Researcher: What surface of the target does the binder cover?

Modeller: The target is the addiction module toxin RelE from Alphaproteobacteria, and the modelled site spans several strands, their neighbouring loops and the edge of a helix. All the structures and shifts in binding discussed here are computed, not measured.

Researcher: The target sequence is: MPWRVRFEERAKKDMKRIGSVDRERIARFIRDRIVNRSDPREIGEALAGPFSGYWKYRIGDYRIIAAIEDEVVTVVVVRIGNRREVYR

The starting binder, a nanobody numbered sequentially along its chain, is: QVQLVESGGGLVQAGGSLRLACIASGRTFSLYSMAWFRQAPGKEREFVAAIRVPFGTTYYGESVKGRFTISRDNAKNTVYLQMNRLKPEDTAVYFCAARSRYSSRIEPSSSYDFWGQGTQVTVSS

This is the structural model for those sequences.
């Protein structure tokens, strides 16, 4: 099942603040680990409380917050940042 | 399930201001993305503004950008629409809408699951 990736505008801004090496590392992680599987939830952590309905992925010191739109087979990245800042 | 009740509509002179409120009851308000739509007689329902959870990102229709502001107060289970520099073209029934499910499509009315009954805004010239 070929899952697509989309970035919300806030996540695009997050990526711009990240150095090019880490940006490439994050992009590879999304491509190879998150969307290259039948269910992108498999390696994610479901979030609760005010973030209910969103998923978190960990790569080194970075966290990715995403929503999953099953109807259009798309993982939507809504935030990327370190563990302290990604919930802001 | 959530129930939505709009208030704050009325008659106002062009150039004036109104603040609409939409009070939500039922489920936890903080989990819902909220939007305002409007519909003038004989016209299709038009997207006005939205505020997305959990980060509070706001979106505006081109015809209202710069004049209208959407905001939310989770403690009061309320979303607001501040409407400034009102024009006769803003005359419409204004509807509050909510959804609990993420959708990247913010402007289509079909992206929202729950709707209020609407409040009339009339802007006289």

What does Y102E do in the binder's CDR3?

Modeller: It is predicted to bind more weakly than the starting design. The change swaps an aromatic ring for a negative charge, but neither version has a reliable placement on the target, so contacts cannot explain the result.

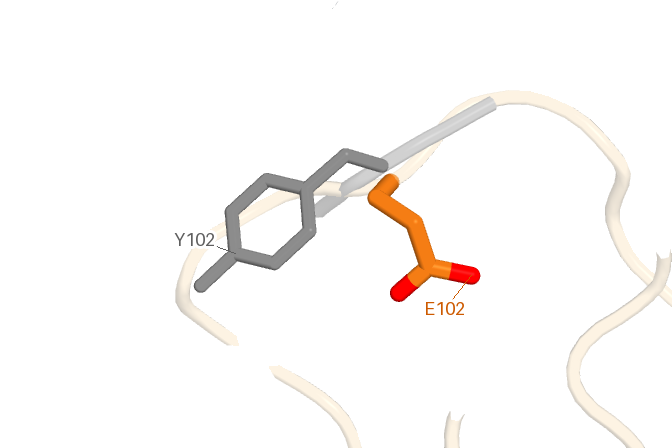
Y102E, with the old binder laid onto the new pose, shows the old side chain in gray and the new in orange, while target residues, blue in these close-ups, are too distant to be drawn. These views use one predicted model apiece and draw its polar contacts as dashes; the text goes by what most predictions agree on, which may be fewer bonds.

Researcher: What about the neutral amide of Y102N?

Modeller: That is expected to hurt relative to the start. Asparagine is small and polar, and how this mutant would dock remains uncertain.

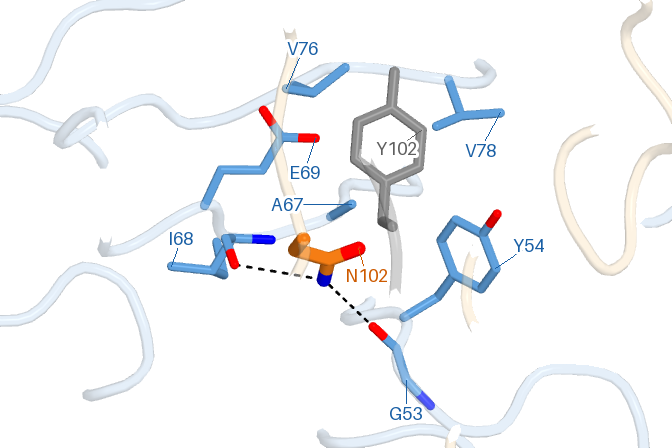
Y102N is shown with target residues including Y54, A67, E69 and V78.

Researcher: And S104P, further along CDR3?

Modeller: The calculation disfavors it. Proline restricts the backbone and removes its amide hydrogen, which may not suit this loop, though there is no dependable pose to check that against.

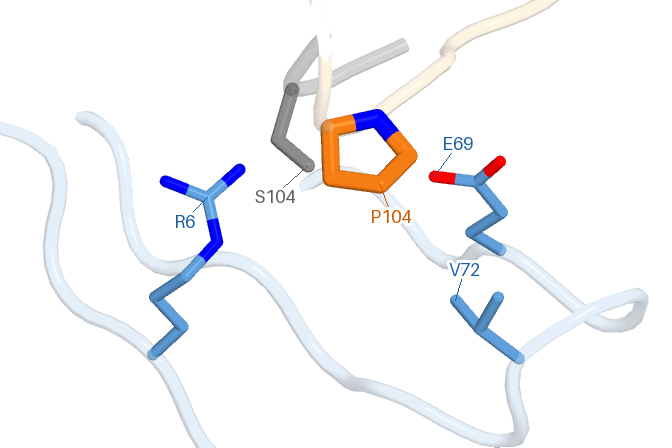
S104P is shown with target residues R6, E69 and V72.

Researcher: How does Y102M compare with the start?

Modeller: It is expected to reduce affinity. A flexible hydrophobic chain replaces the ring, and the binder still has no settled position.

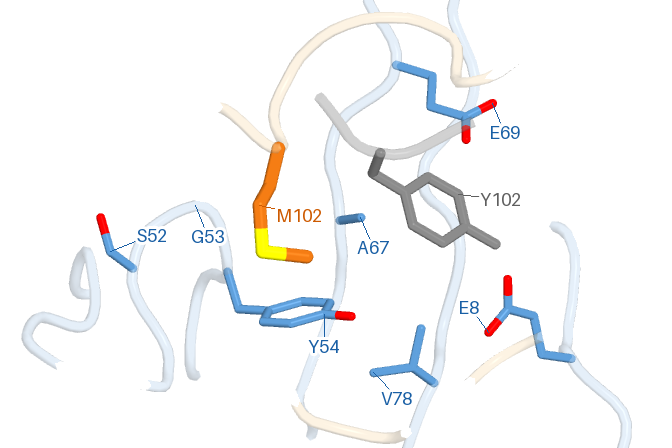
Y102M is shown with target residues including E8, Y54, A67 and E69.

Researcher: What happens with R52S in CDR2?

Modeller: Weaker binding is predicted. Serine gives up arginine's reach and positive charge, but with both poses uncertain I cannot point to a lost contact.

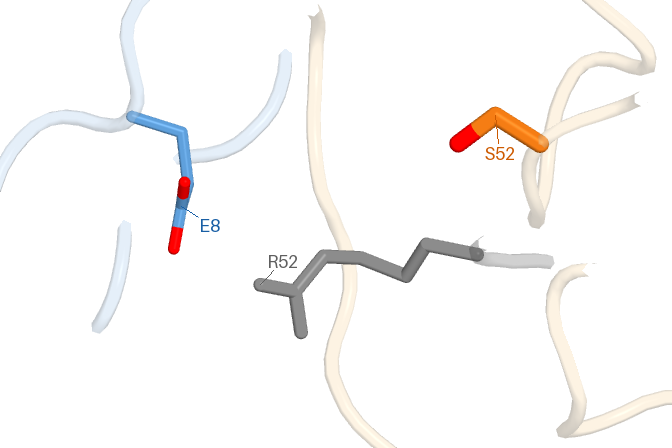
R52S is shown with target residue E8.

Researcher: What does S104F do?

Modeller: This mutant is predicted to bind far more tightly and becomes the current lead. Where the serine version has no trustworthy pose, F104 lies against the target's R6, E8 and V76, and its backbone hydrogen-bonds to E69. Those strand and loop residues offer a nonpolar surface, made of valine and the carbon stems of charged side chains. A broad ring probably anchors CDR3 there in a way that neither serine nor proline can.

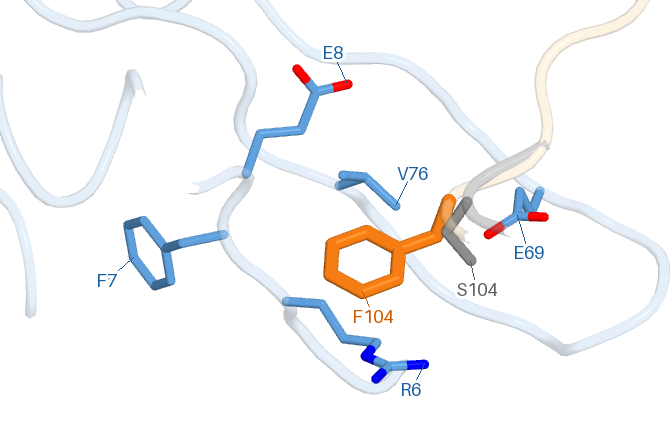
S104F is shown with target residues R6, F7, E8, E69 and V76.

Researcher: With F104 in place, how does Y102K fare?

Modeller: It is expected to hurt badly. In the current lead, Y102 hydrogen-bonds to the target's E8 and rests against E8, Y54, A67, E69 and V76. With lysine, the model can no longer place the binder reliably. Nearby acids might seem inviting for a positive charge, but it apparently cannot replace a ring with a polar tip.

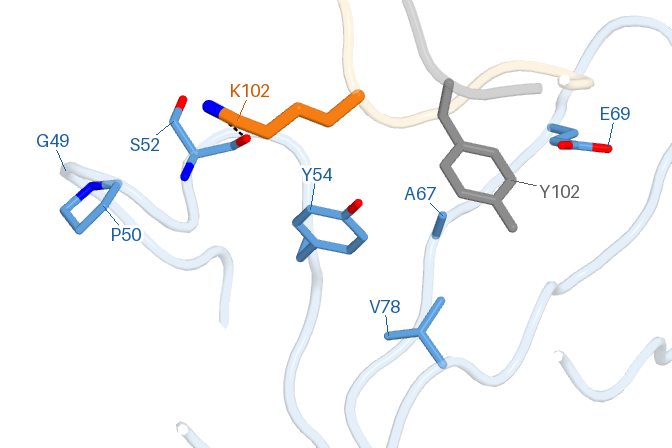
Y102K is shown with target residues including Y54, A67, E69 and V78.

Researcher: And T57I in CDR2?

Modeller: The calculation strongly disfavors it. T57 only grazes R10 on the target's helix, yet the isoleucine mutant loses the defined pose. Extra bulk or the missing hydroxyl could matter, but so faint a contact does not explain so large an effect.

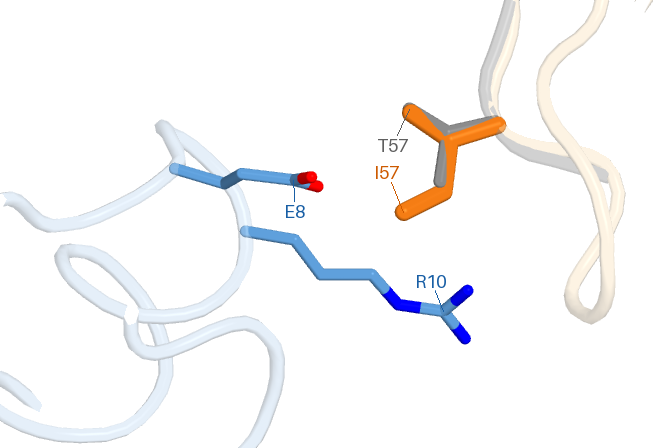
T57I, laid onto the earlier design's pose, is shown with target residues E8 and R10.

Researcher: What comes of S30L in CDR1?

Modeller: It is expected to enhance affinity, so the current lead now carries S104F+S30L. Neither serine nor leucine keeps in touch with the target, and the differences appear elsewhere. The binder's Y32 gains a hydrogen bond to the backbone of target G53 and settles against G53 and Y54. Meanwhile, binder L31 loses its packing with target P50, F55 with R88, and Y102 with Y54. I infer that leucine helps indirectly, by shifting how CDR1 presents Y32.

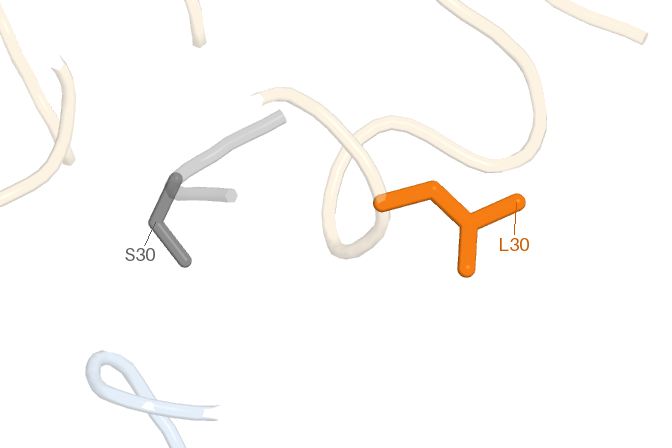
S30L is shown with the old binder laid onto the new pose and no target residue near enough to draw.

Researcher: What about S103K, between the CDR3 aromatics?

Modeller: Predicted binding is about the same, so the change is not kept. S103 just brushes the target's E69, whereas K103 forms a salt bridge with E71, and binder Y102 loses contact with target V78. An added ion pair need not pay off, perhaps because both charges are already well served by water.

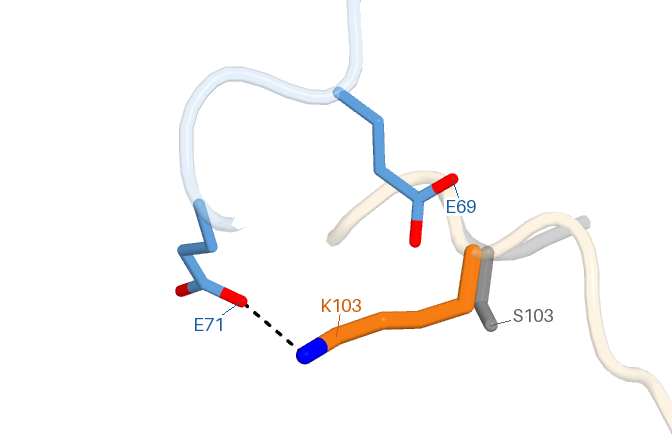
S103K is shown with target residues E69 and E71.

Researcher: And F29K in CDR1?

Modeller: It is expected to make little difference, and the current lead stands. F29 has no lasting target contact, and K29 only skims the target's S52. Binder Y102 again parts from V78. Position 29 seems peripheral enough to take either side chain.

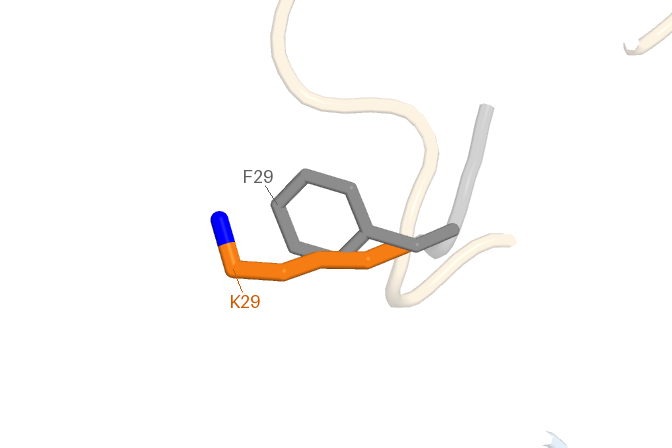
F29K is shown with no target residue close enough to draw.

Researcher: How does Y102L do?

Modeller: Much weaker binding is predicted. In the current lead, Y102 hydrogen-bonds to the target's E8 and lies over A67, E69, V76 and V78. With leucine, no reliable pose remains. It could suit the alanine and valines chemically, but it is shorter, is not flat and offers E8 no hydrogen bond.

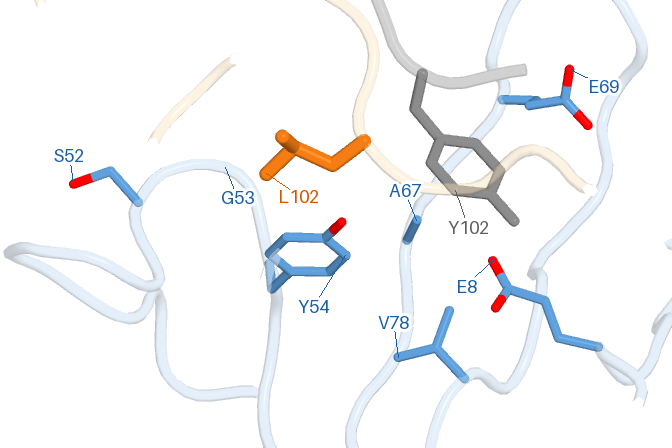
Y102L, laid onto the earlier design's pose, is shown with target residues including E8, A67, E69 and V78.

Researcher: What does T57R do?

Modeller: It is expected to reduce affinity sharply. In place of threonine's light touch on target R10, arginine brings a positive charge close to target K13, and binder Y102 loses V78. Repulsion plausibly contributes, but cannot account for isoleucine's result. Both replacements are larger than threonine, so this position may favor a small polar residue.

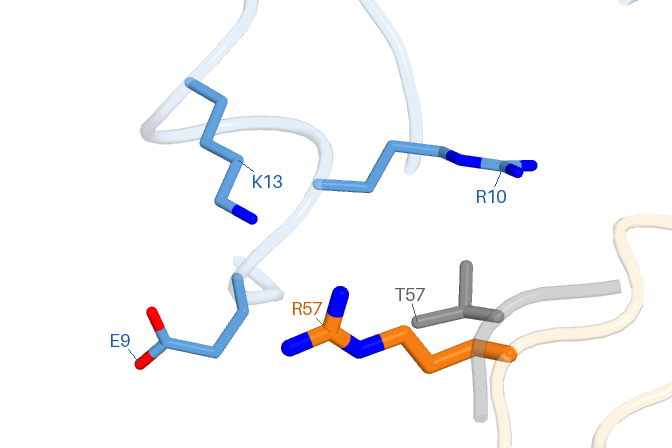
T57R is shown with target residues E9, R10 and K13.

Researcher: How does Y102M behave in the current lead?

Modeller: Here it is strongly disfavored by the calculation. Tyrosine's hydrogen bond and packing give way to an uncertain pose. Methionine has length and hydrophobicity, but these seem insufficient without the ring and hydroxyl.

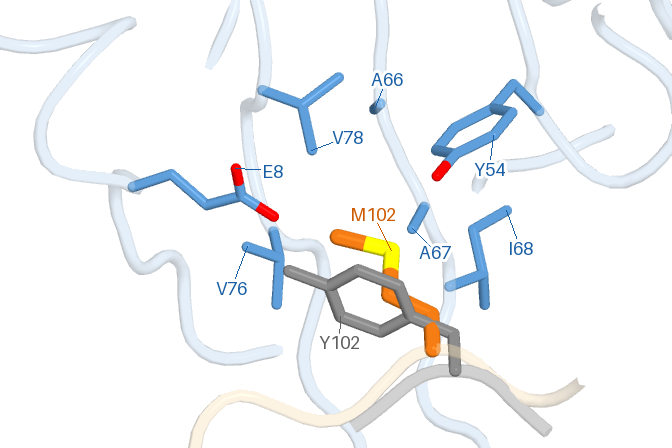
Y102M, laid onto the earlier design's pose, is shown with target residues including E8, A67, V76 and V78.

Researcher: And Y102N in this background?

Modeller: That mutant is predicted to bind far more weakly, and it cannot be placed with confidence. Asparagine can donate a hydrogen bond, but is probably too short to reach the target's E8 while covering the nonpolar patch.

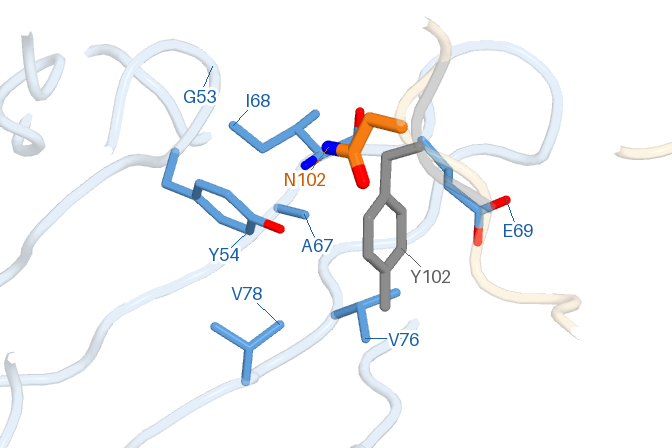
Y102N, laid onto the earlier design's pose, is shown with target residues including A67, E69, V76 and V78.

Researcher: What about Y32W in CDR1?

Modeller: The change is expected to hurt. Tryptophan still sits against the target's G53 and Y54, but tyrosine's hydrogen bond to the G53 backbone is gone. Binder Y102 also loses V78, though that happens in neutral mutants too. The missing hydrogen bond is the likelier cause, and a larger ring does not appear to compensate.

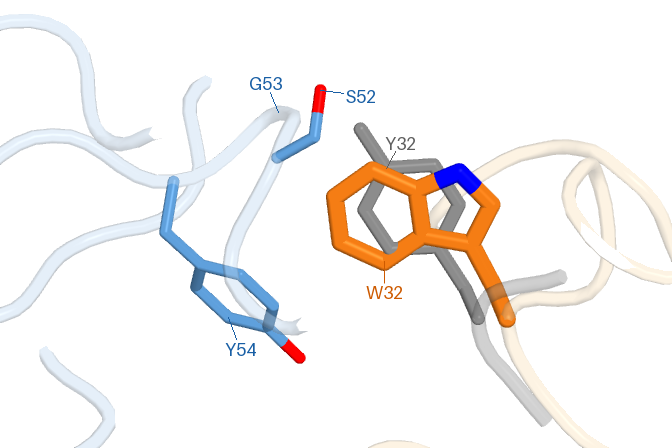
Y32W is shown with target residues S52, G53 and Y54.

Researcher: And Y102F?

Modeller: A large loss of affinity is predicted, and the pose becomes unreliable. Phenylalanine keeps the ring and removes only the hydroxyl, which makes this the cleanest comparison at the position. It suggests that the hydrogen bond to the target's E8 is central and that packing alone is not enough.

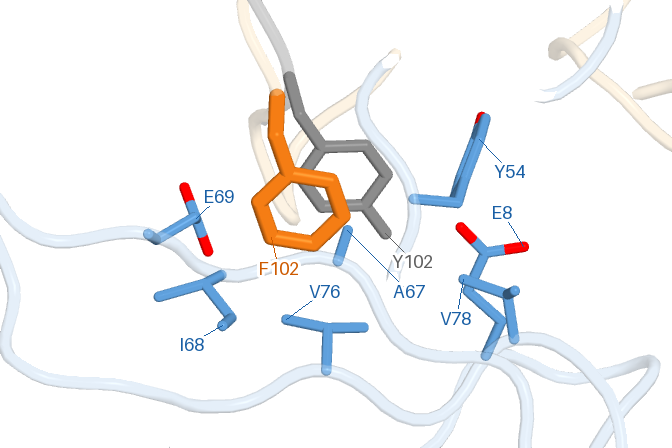
Y102F, laid onto the earlier design's pose, is shown with target residues including E8, A67, E69 and V76.

Researcher: Which design comes out best overall?

Modeller: The one carrying S30L+S104F, which is predicted to bind far more tightly than the start and has a confidently modelled interface. Its sequence is: QVQLVESGGGLVQAGGSLRLACIASGRTFLLYSMAWFRQAPGKEREFVAAIRVPFGTTYYGESVKGRFTISRDNAKNTVYLQMNRLKPEDTAVYFCAARSRYSFRIEPSSSYDFWGQGTQVTVSS

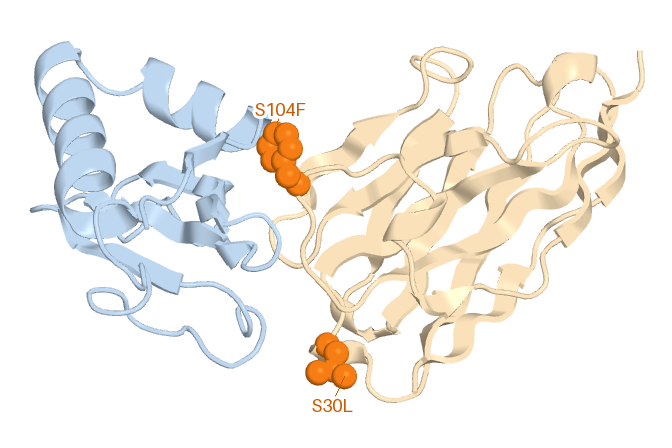
The whole final complex shows the target in pale blue and the binder in pale orange, with the side chains that differ from the start as orange spheres.

Researcher: So what does this target want from a binder?

Modeller: The predictions favor aromatic side chains laid across its strands and loops, held by well-placed hydrogen bonds. In CDR3, that means phenylalanine at 104 against target R6, E8 and V76, and tyrosine at 102 to cover A67, V76 and V78 while bonding to E8. In CDR1, they favor tyrosine at 32 to bond to the target's G53 backbone, apparently helped by leucine at 30.

CDR2 supplies the rest of the modelled interface. Binder R52 forms a salt bridge with target E8, which fits the predicted cost of R52S. The backbone of binder V53 bonds to target Y54, and binder P54 nestles against P50, F51 and Y54. Binder F55 makes a backbone hydrogen bond to target R10 and fits among F51, Y54, I65, V78, R79 and Y87. No mutant probes positions 53 to 55, so their importance is inferred from contacts alone.

The predictions argue against replacing the binder's Y102, even with phenylalanine, and against tryptophan at 32, serine at 52, proline at 104, or a larger residue at 57, beside the target's positive R10 and K13. Lysine at 29 or 103 is tolerated but brings no expected gain.